# Fitting an antibody to a UPF0342 protein

The starting design is an antibody Fv set against a largely helical surface of the UPF0342 protein GCM10011391_23900, from Bacilli.

Target sequence: MANLYDIAYSLEKAIRESNEYGALKTAHEAIEKDESAKQLFDSFRELQMSLQQKQMQGEQLSEDEANQANQQFQLVQQHPTISKLLVAEQHMSTVLSDVNKIIAQPLEELYTAADDNSVN

Starting design: VH: QVQLVQSGAEVKKPGSSVKVSCKASGGIFSDLDISWVRQAPGQGLEWMGGIIVIDGTTNYAQKFQGRVTITADESTSTAYMELSSLRSEDTAVYYCARLFYLSLFKYFFDVWGQGTMVTVSS VL: QSVLTQPPSVSGAPGQRVTISCTGGNSYLGFDGYIHWYQQLPGAAPKLLIYGGSVRQSGVPDRFSGSQSGTSASLAITGLQADDEADYYCQSGSGSGKYQFFGGGTQLTVL

The two are predicted to dock like this:
Amino acid sequence: MANLYDIAYSLEKAIRESNEYGALKTAHEAIEKDESAKQLFDSFRELQMSLQQKQMQGEQLSEDEANQANQQFQLVQQHPTISKLLVAEQHMSTVLSDVNKIIAQPLEELYTAADDNSVN
Amino acid sequence: QVQLVQSGAEVKKPGSSVKVSCKASGGIFSDLDISWVRQAPGQGLEWMGGIIVIDGTTNYAQKFQGRVTITADESTSTAYMELSSLRSEDTAVYYCARLFYLSLFKYFFDVWGQGTMVTVSS
Amino acid sequence: QSVLTQPPSVSGAPGQRVTISCTGGNSYLGFDGYIHWYQQLPGAAPKLLIYGGSVRQSGVPDRFSGSQSGTSASLAITGLQADDEADYYCQSGSGSGKYQFFGGGTQLTVL
């Protein structure tokens, strides 16, 4: 029997070789090659992190902050290079969530048997 | 900006099928994740399913599994929802909506079509 | 089966504050952790108000606010106006993003 850590490292290798990871890596490389895309993306990520911190602290966004967030969303979703990264992140997130659900299944069975008819 | 425009109202008989179109503009169609949401008269919003256009992956709510088919045509930038074996309780307004993903905030519907009324009556 | 529970109706007088709750069931079953809010005016398509629990969409007045703690979220409307009379929906997805769920909706009446 392989131990859990050997299997976990095999999973890491499979993720690195996946189409979803490859697409994500390619999208990051494309942004690094485009200085204006990189600057816009970095600003977008800094804004996202700032908003997450405010949400964790229970703070409300000002009207100016909400407008800035929505302007950044409009810019990034229209940008052909950045929008490809956002799509790749979505696909990778789905893979990781699916894998995590499989891994957690034994625990979910112990704690959620009464909710078997819930939608996944 | 992304805009979604739907086909016109339909009147159908029980047992038939309906296919509603949703034409996208103002963005890159292959990057879109399009869902269909219906609303029967006086009722709430009901998610039916969606399609990830780039690879054609579909997911359907259990209630509609086997009756709904969602497709996309990249050459016309149009998504379609087909509901078969129609019953009177399928009378509703059918919306298409863009499901947007951000790693921070997950999934939300930021753009909606105008809705398509489908009436099922004898 | 409703993953998200909302009161069927709320009411308030002009100028008052109202809140609309949205409570998730079992977050361990793949609730993605964020609740979003939509306004549906009579005869109209739904419109995004609040995403990520608390971020107002562009063009939404600051008298609309959202808060979220765990699987419970609240939409607050202050300075209530007649034009706020609408149905309000919360929405969230499964952890994988494959499935989406709306609350049952809340009818807001302005008296």
């Amino acid at each position: 029997m392989a131990n859990l850590y050997d299997i976990a490292y095999s999973l890491e290798k499979a993720i690195r070789e996946s189409n979803e990871y490859g697409a994500l890596k390619t999208a990051h490389e494309a942004i690094e090659k485009d200085e204006s895309a990189k600057q816009l993306f970095d600003s977008f990520r800094e804004l996202q992190m700032s908003l997450q911190q405010k949400q964790m602290q229970g703070e409300q966004l000002s009207e100016d902050e909400a407008n800035q967030a929505n302007q950044q969303f409009q810019l990034v979703q229209q940008h052909p290079t950045i929008s490809k990264l956002l799509v790749a992140e979505q696909h990778m997130s789905t893979v990781l969530s699916d894998v995590n659900k499989i891994i957690a299944q034994p625990l979910e069975e112990l704690y959620t048997a009464a909710d078997d008819n819930s939608v996944n | 900006q992304v805009q979604l425009v739907q086909s016109g109202a339909e009147v159908k008989k029980p047992g038939s099928s309906v296919k509603v179109s949703c034409k996208a503009s103002g963005g890159i169609f292959s990057d879109l994740d399009i869902s269909w949401v219906r609303q029967a008269p006086g009722q709430g919003l009901e998610w039916m399913g969606g399609i990830i256009v780039i690879d054609g992956t579909t997911n359907y709510a259990q209630k509609f599994q086997g009756r709904v088919t969602i497709t996309a045509d990249e050459s016309t930038s149009t998504a379609y929802m087909e509901l078969s074996s129609l019953r009177s309780e399928d009378t509703a307004v059918y919306y298409c909506a863009r499901l947007f993903y951000l790693s921070l905030f997950k999934y939300f519907f930021d753009v909606w079509g105008q809705g398509t009324m489908v009436t099922v009556s004898s | 089966q409703s993953v998200l529970t909302q009161p069927p109706s709320v009411s308030g007088a002009p100028g008052q504050r109202v809140t609309i709750s949205c409570t998730g069931g079992n977050s361990y079953l793949g609730f993605d952790g964020y609740i979003h809010w939509y306004q549906q005016l009579p005869g109209a398509a739904p419109k995004l108000l609040i995403y990520g629990g608390s971020v107002r969409q562009s063009g939404v007045p600051d008298r609309f606010s959202g808060s979220q703690s765990g699987t419970s979220a609240s939409l607050a409307i202050t300075g209530l106006q007649a034009d706020d009379e609408a149905d309000y929906y919360c929405q969230s997805g499964s952890g994988s993003g494959k499935y989406q769920f709306f609350g049952g909706g809340t009818q807001l009446t302005v008296l």

Numbering runs sequentially along each chain. All structures and outcomes here come from computer prediction, with no experiment behind them.

Heavy-chain CDR-H3 lies against target Phe44, Leu51, Phe73 and several glutamines, while CDR-H1 reaches target Pro80 through Gln90. Light-chain CDR-L2 sits near target Leu61 and Asn70, and CDR-L3 near target Thr94 through Asp98. Each candidate is made from, and compared with, the best design so far: the incumbent.

## 1. Heavy-chain Ser103Val and Leu104Pro, light-chain Lys98Arg

Ser103 hydrogen-bonds to target Arg45, Leu104 rests on target Gln48 and Gln52, and Lys98 touches target Thr94 and pairs with target Asp98. What happens when all three change?

The candidate is predicted to boost binding and becomes the incumbent. In a shifted pose, the Val103 backbone bonds to target Gln48, Pro104 meets target Leu51 and Gln52, and light-chain Arg98 keeps the salt bridge. Valine and proline may stiffen the loop, though no mutation is tested alone.

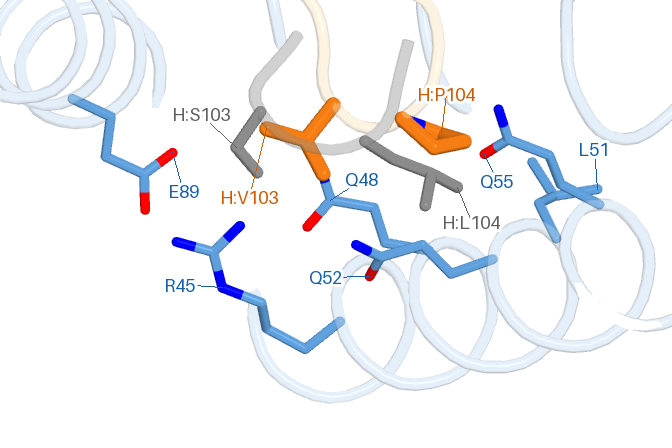
Heavy-chain Leu104Pro and Ser103Val near target Arg45, Gln48, Leu51 and Gln52, with old side chains gray, new ones orange and target residues blue. These views use one predicted model apiece and draw its polar contacts as dashes; a bond that most other predictions lack is treated as absent in the text.

## 2. Heavy-chain Asp31Asn and Leu102Asn, light-chain Gln57Leu

Asp31 contacts target Val87 and forms a salt bridge with target Lys84. Leu102 lies on target Phe44 and Phe73, and Gln57 hydrogen-bonds to target Gln74. How does this trio fare?

It is expected to enhance affinity, and all three mutations are kept. The pose moves again: Asn31 bonds to target Ser83 and the Pro80 backbone, Asn102 bonds to target Gln48 while still touching Phe44, and Leu57 only grazes the target. The new amide hydrogen bonds may together outweigh the lost contacts.

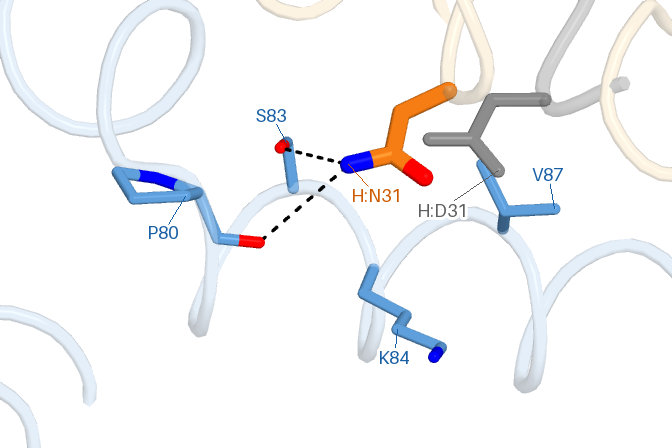
Heavy-chain Asp31Asn beside target Pro80, Ser83, Lys84 and Val87.

## 3. Light-chain Tyr34Ser

Tyr34 hydrogen-bonds to target Gln52 and leans on target Gln55. What does a smaller hydroxyl-bearing residue do here?

The mutation is predicted to be deleterious, so tyrosine stays. Ser34 has no stable contact, probably because it is too short to reach either glutamine.

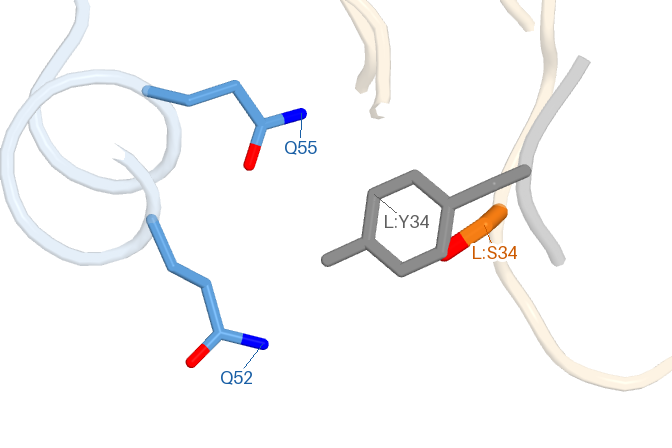
Light-chain Tyr34Ser with target Gln52 and Gln55.

## 4. Light-chain Ser27Ala

Ser27, in CDR-L1, makes no lasting contact with the target. Does its hydroxyl matter?

The change is predicted to be neutral, and the incumbent stands. Ala27 also stays clear of the target, which likely explains the indifference.

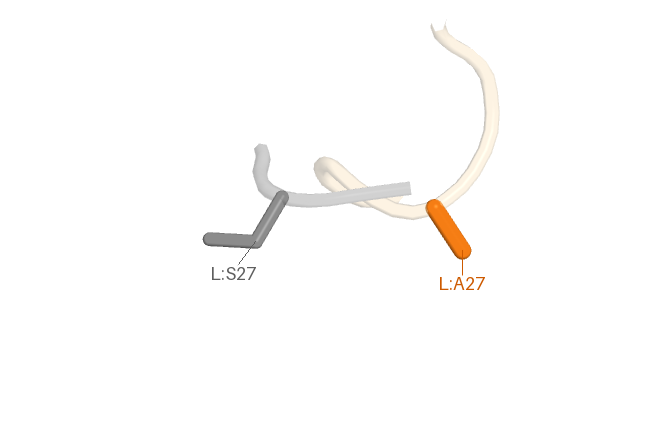
Light-chain Ser27Ala, with the old binder laid onto the new pose and no target residue near enough to draw.

## 5. Heavy-chain Phe105Val

Phe105 nestles against target Gln48, Leu51 and Gln52. How does a smaller hydrophobic side chain compare?

Valine is expected to reduce affinity sharply and is discarded. No reliable pose emerges, so its contacts are unknown. Plausibly it cannot cover the surface that the ring does.

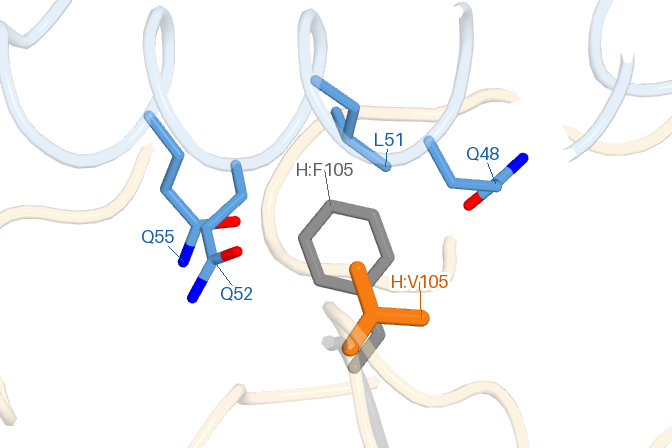
Heavy-chain Phe105Val with target Gln48, Leu51, Gln52 and Gln55.

## 6. Heavy-chain Ile28Thr, Val103Ser and Pro104Leu

Ile28 rests on target Pro80, Val103 brushes target residues including Arg45 and Glu89, and Pro104 contacts target Gln48, Met49 and Gln52. What follows from pairing Thr28 with the original residues at 103 and 104?

This combination is predicted to diminish binding and is dropped. Thr28 loses Pro80, Ser103 skims Glu89, and Leu104 keeps proline's partners. Lost hydrophobic contact or a looser loop could be responsible.

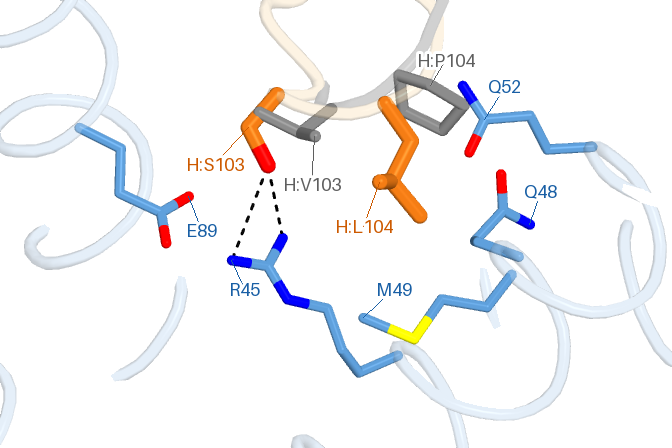
Heavy-chain Pro104Leu and Val103Ser among target Arg45, Gln48, Met49, Gln52 and Glu89.

## 7. Heavy-chain Asp33Gln, light-chain Ser54Leu

Asp33 hydrogen-bonds to target Gln90, while Ser54 scarcely reaches target Gln55. What do longer side chains bring?

The pair is predicted to be beneficial, making a new incumbent. Gln33 preserves the bond, and Leu54 settles against target Lys54, Gln55 and Leu61. That added packing is a plausible cause, although glutamine may also contribute.

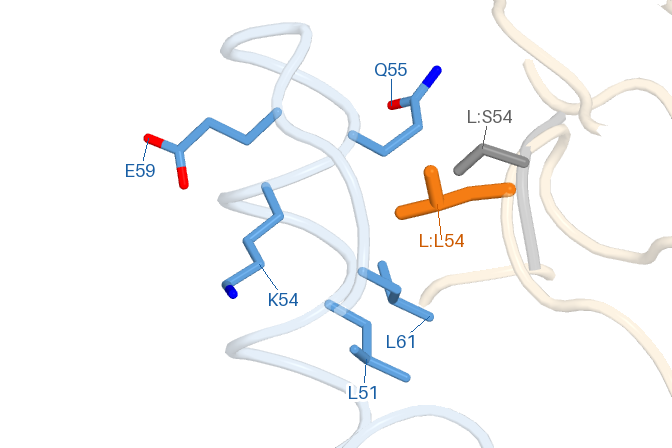
Light-chain Ser54Leu with target Leu51, Lys54, Gln55, Glu59 and Leu61.

## 8. Heavy-chain Phe105Met

Phe105 still contacts target Gln48, Leu51 and Gln52. How does a long, flexible side chain serve?

Methionine is expected to reduce affinity, so phenylalanine remains. Met105 holds on to Leu51 but loses the glutamines. Together with the valine result, this suggests that the site prefers a broad ring, and that hydrophobicity alone falls short.

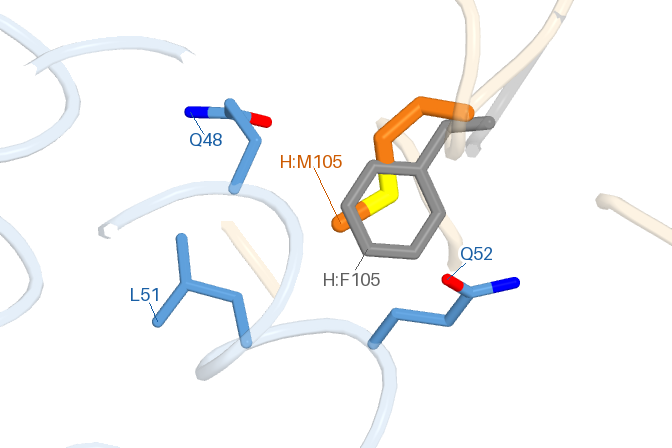
Heavy-chain Phe105Met beside target Gln48, Leu51 and Gln52.

## 9. Heavy-chain Gln33Ile and Phe100Tyr

Gln33 bonds to target Gln90, and Phe100 sits against target Phe73, Gln77 and Leu86. What if the first becomes nonpolar and the second gains a hydroxyl?

The candidate is predicted to diminish binding greatly and is set aside. Ile33 touches Gln90 without a hydrogen bond, and Tyr100 retains only Gln77. A hydroxyl may suit this greasy patch poorly, but the two effects cannot be separated.

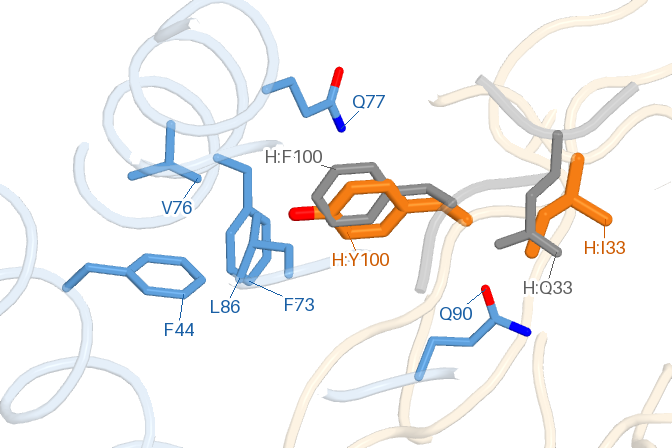
Heavy-chain Phe100Tyr and Gln33Ile with target Phe44, Phe73, Gln77, Leu86 and Gln90.

## 10. Light-chain Gly52Thr

Gly52 makes only glancing contact with target Gln55. What is the effect of adding a side chain?

Threonine is predicted to be deleterious, and glycine is retained. Thr52 does hydrogen-bond to Gln55, but light-chain Tyr51 loses its bond to target Gln48, and heavy-chain Pro104 leaves target Met49. The added bulk may unsettle its neighbors.

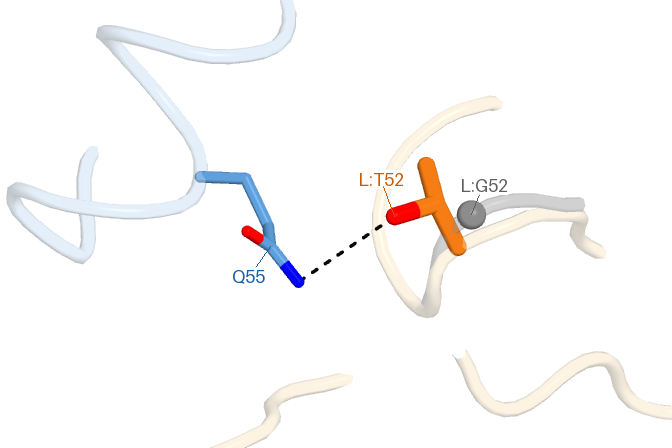
Light-chain Gly52Thr next to target Gln55.

## 11. Heavy-chain Pro104Ser

Pro104 lies against target Gln48, Met49 and Gln52. What changes with a more flexible residue?

Predicted affinity is about the same, so proline stays. Ser104 loses Met49 but contacts both glutamines and adds a backbone hydrogen bond to Gln52. Proline's rigidity therefore seems dispensable here.

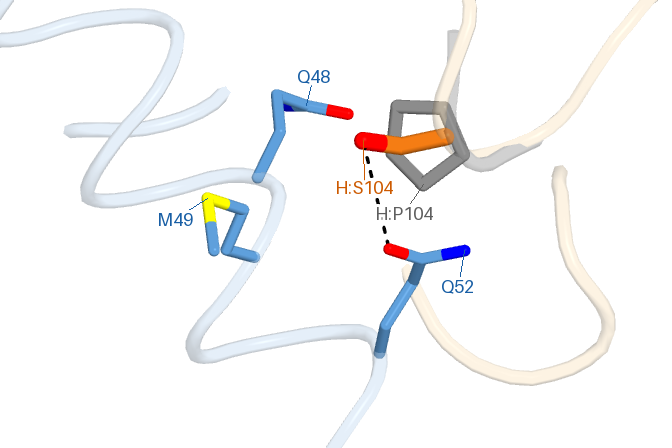
Heavy-chain Pro104Ser with target Gln48, Met49 and Gln52.

## 12. Heavy-chain Tyr101Phe, light-chain Arg98Tyr

Tyr101 rests on target Glu89 and Gln90, and Arg98 forms a salt bridge with target Asp98. How does removing a hydroxyl and a charge play out?

These mutations are expected to reduce affinity substantially, and neither is kept. Phe101 has the same partners as before. Light-chain Tyr98 touches target Thr94 and hydrogen-bonds to target Asp98, but cannot pair charges. The missing salt bridge is a likely cause, though the hydroxyl may matter too.

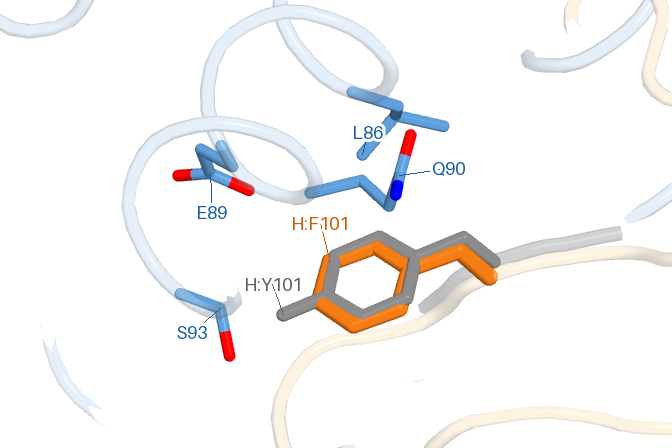
Heavy-chain Tyr101Phe near target Leu86, Glu89, Gln90 and Ser93.

## 13. Light-chain Arg56Tyr

Arg56 bonds through its backbone to target Asn70. What does an aromatic side chain do here?

It is predicted to diminish binding, leaving the incumbent in place. Tyr56 keeps that bond, adds bonds to the backbone of target Leu61 and Glu63, and touches Glu63 and Ala66. Meanwhile, heavy-chain Asn31 and Ile52 lose contacts, so the local gain may come at a distant cost.

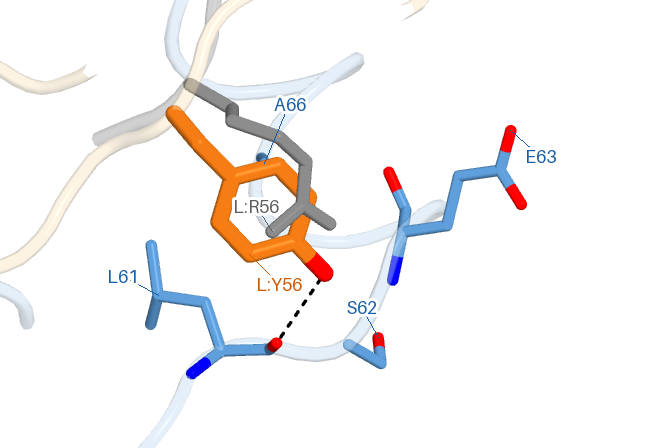
Light-chain Arg56Tyr with target Leu61, Ser62, Glu63 and Ala66.

## 14. Heavy-chain Ile28Thr and Tyr101Gly, light-chain Ser96Trp

Ile28 touches target Pro80, Tyr101 lies on target Glu89 and Gln90, and the Ser96 backbone bonds to target Thr94. How does this redistribution of bulk fare?

It is predicted to be strongly deleterious and is rejected. Without a trustworthy pose, contacts cannot explain the result. Lost packing or crowding by tryptophan are both possible.

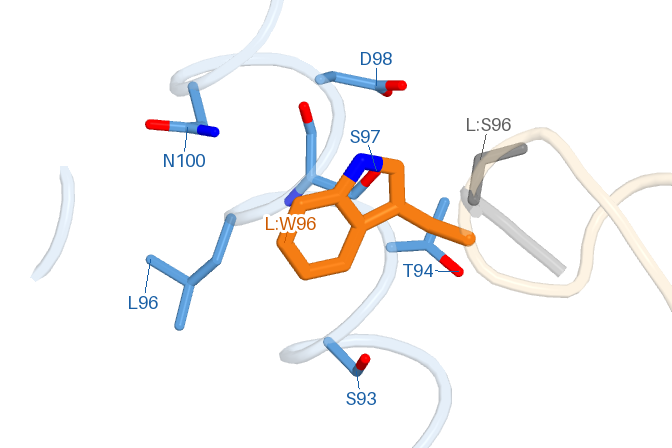
Light-chain Ser96Trp, with the variant laid onto the earlier design's pose, near target Ser93, Thr94, Ser97 and Asp98.

## 15. Heavy-chain Tyr107Gly

Tyr107 leans on target Gln90. What happens when its side chain is removed?

The mutation is expected to enhance affinity and is carried forward. Gly107 makes no steady contact, but the pose shifts: heavy-chain Ile52 gains target Val87, Thr57 gains target His91, and Phe100 gains target Phe44, while Asn31 gives up hydrogen bonds. Removing the ring may let the antibody seat more comfortably.

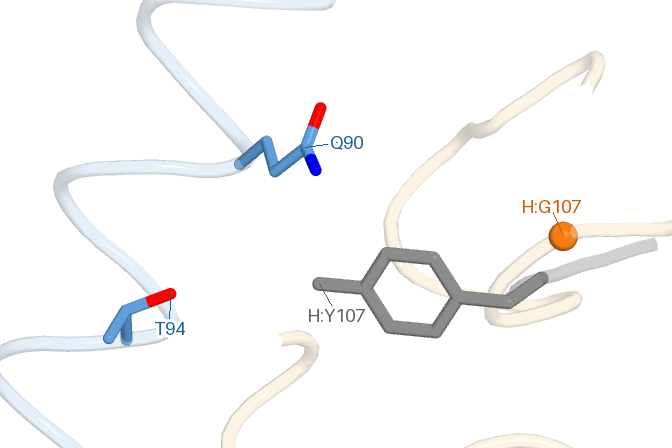
Heavy-chain Tyr107Gly with target Gln90 and Thr94.

## What this target wants

Candidate 15 is the best overall, with a confidently modelled interface and far better predicted binding than the start. It carries heavy-chain Asp31Asn, Asp33Gln, Leu102Asn, Ser103Val, Leu104Pro and Tyr107Gly, plus light-chain Ser54Leu, Gln57Leu and Lys98Arg.

Final design: VH: QVQLVQSGAEVKKPGSSVKVSCKASGGIFSNLQISWVRQAPGQGLEWMGGIIVIDGTTNYAQKFQGRVTITADESTSTAYMELSSLRSEDTAVYYCARLFYNVPFKGFFDVWGQGTMVTVSS VL: QSVLTQPPSVSGAPGQRVTISCTGGNSYLGFDGYIHWYQQLPGAAPKLLIYGGLVRLSGVPDRFSGSQSGTSASLAITGLQADDEADYYCQSGSGSGRYQFFGGGTQLTVL

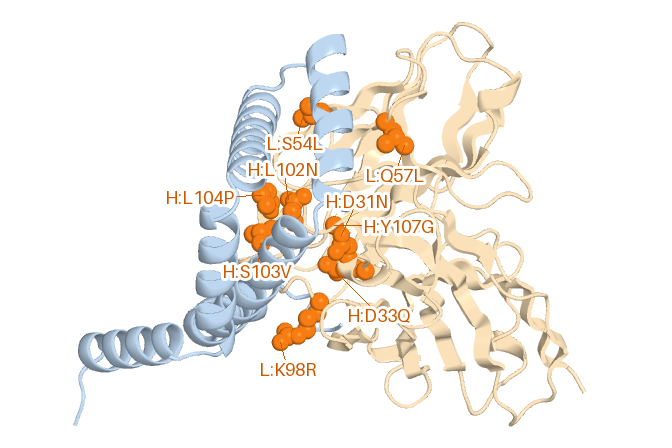
The whole final complex, with the target pale blue, the binder pale orange and side chains that differ from the start as orange spheres.

The predictions favor aromatic rings at the center: heavy-chain Phe105 on target Leu51 and Phe73, and Phe100 on target Phe44, Phe73, Val76 and Leu86. Light-chain Tyr34 supplies reach toward target Gln55.

Around these, the favored design places heavy-chain amides at 33 and 102 to bond with target Gln90 and Gln48. Aliphatic heavy-chain Ile28 and light-chain Leu54 cover target Pro80 and Leu61, and a positive charge at light-chain 98 meets target Asp98. These preferences are less certain, since they come from combined mutations.

The predictions favor glycine at heavy-chain 107 and light-chain 52, and tolerate serine at heavy-chain 104 and alanine at light-chain 27. They argue against shrinking heavy-chain Phe105 or light-chain Tyr34, and against additions such as light-chain Thr52 or Tyr56, which gain local contacts while others slip away.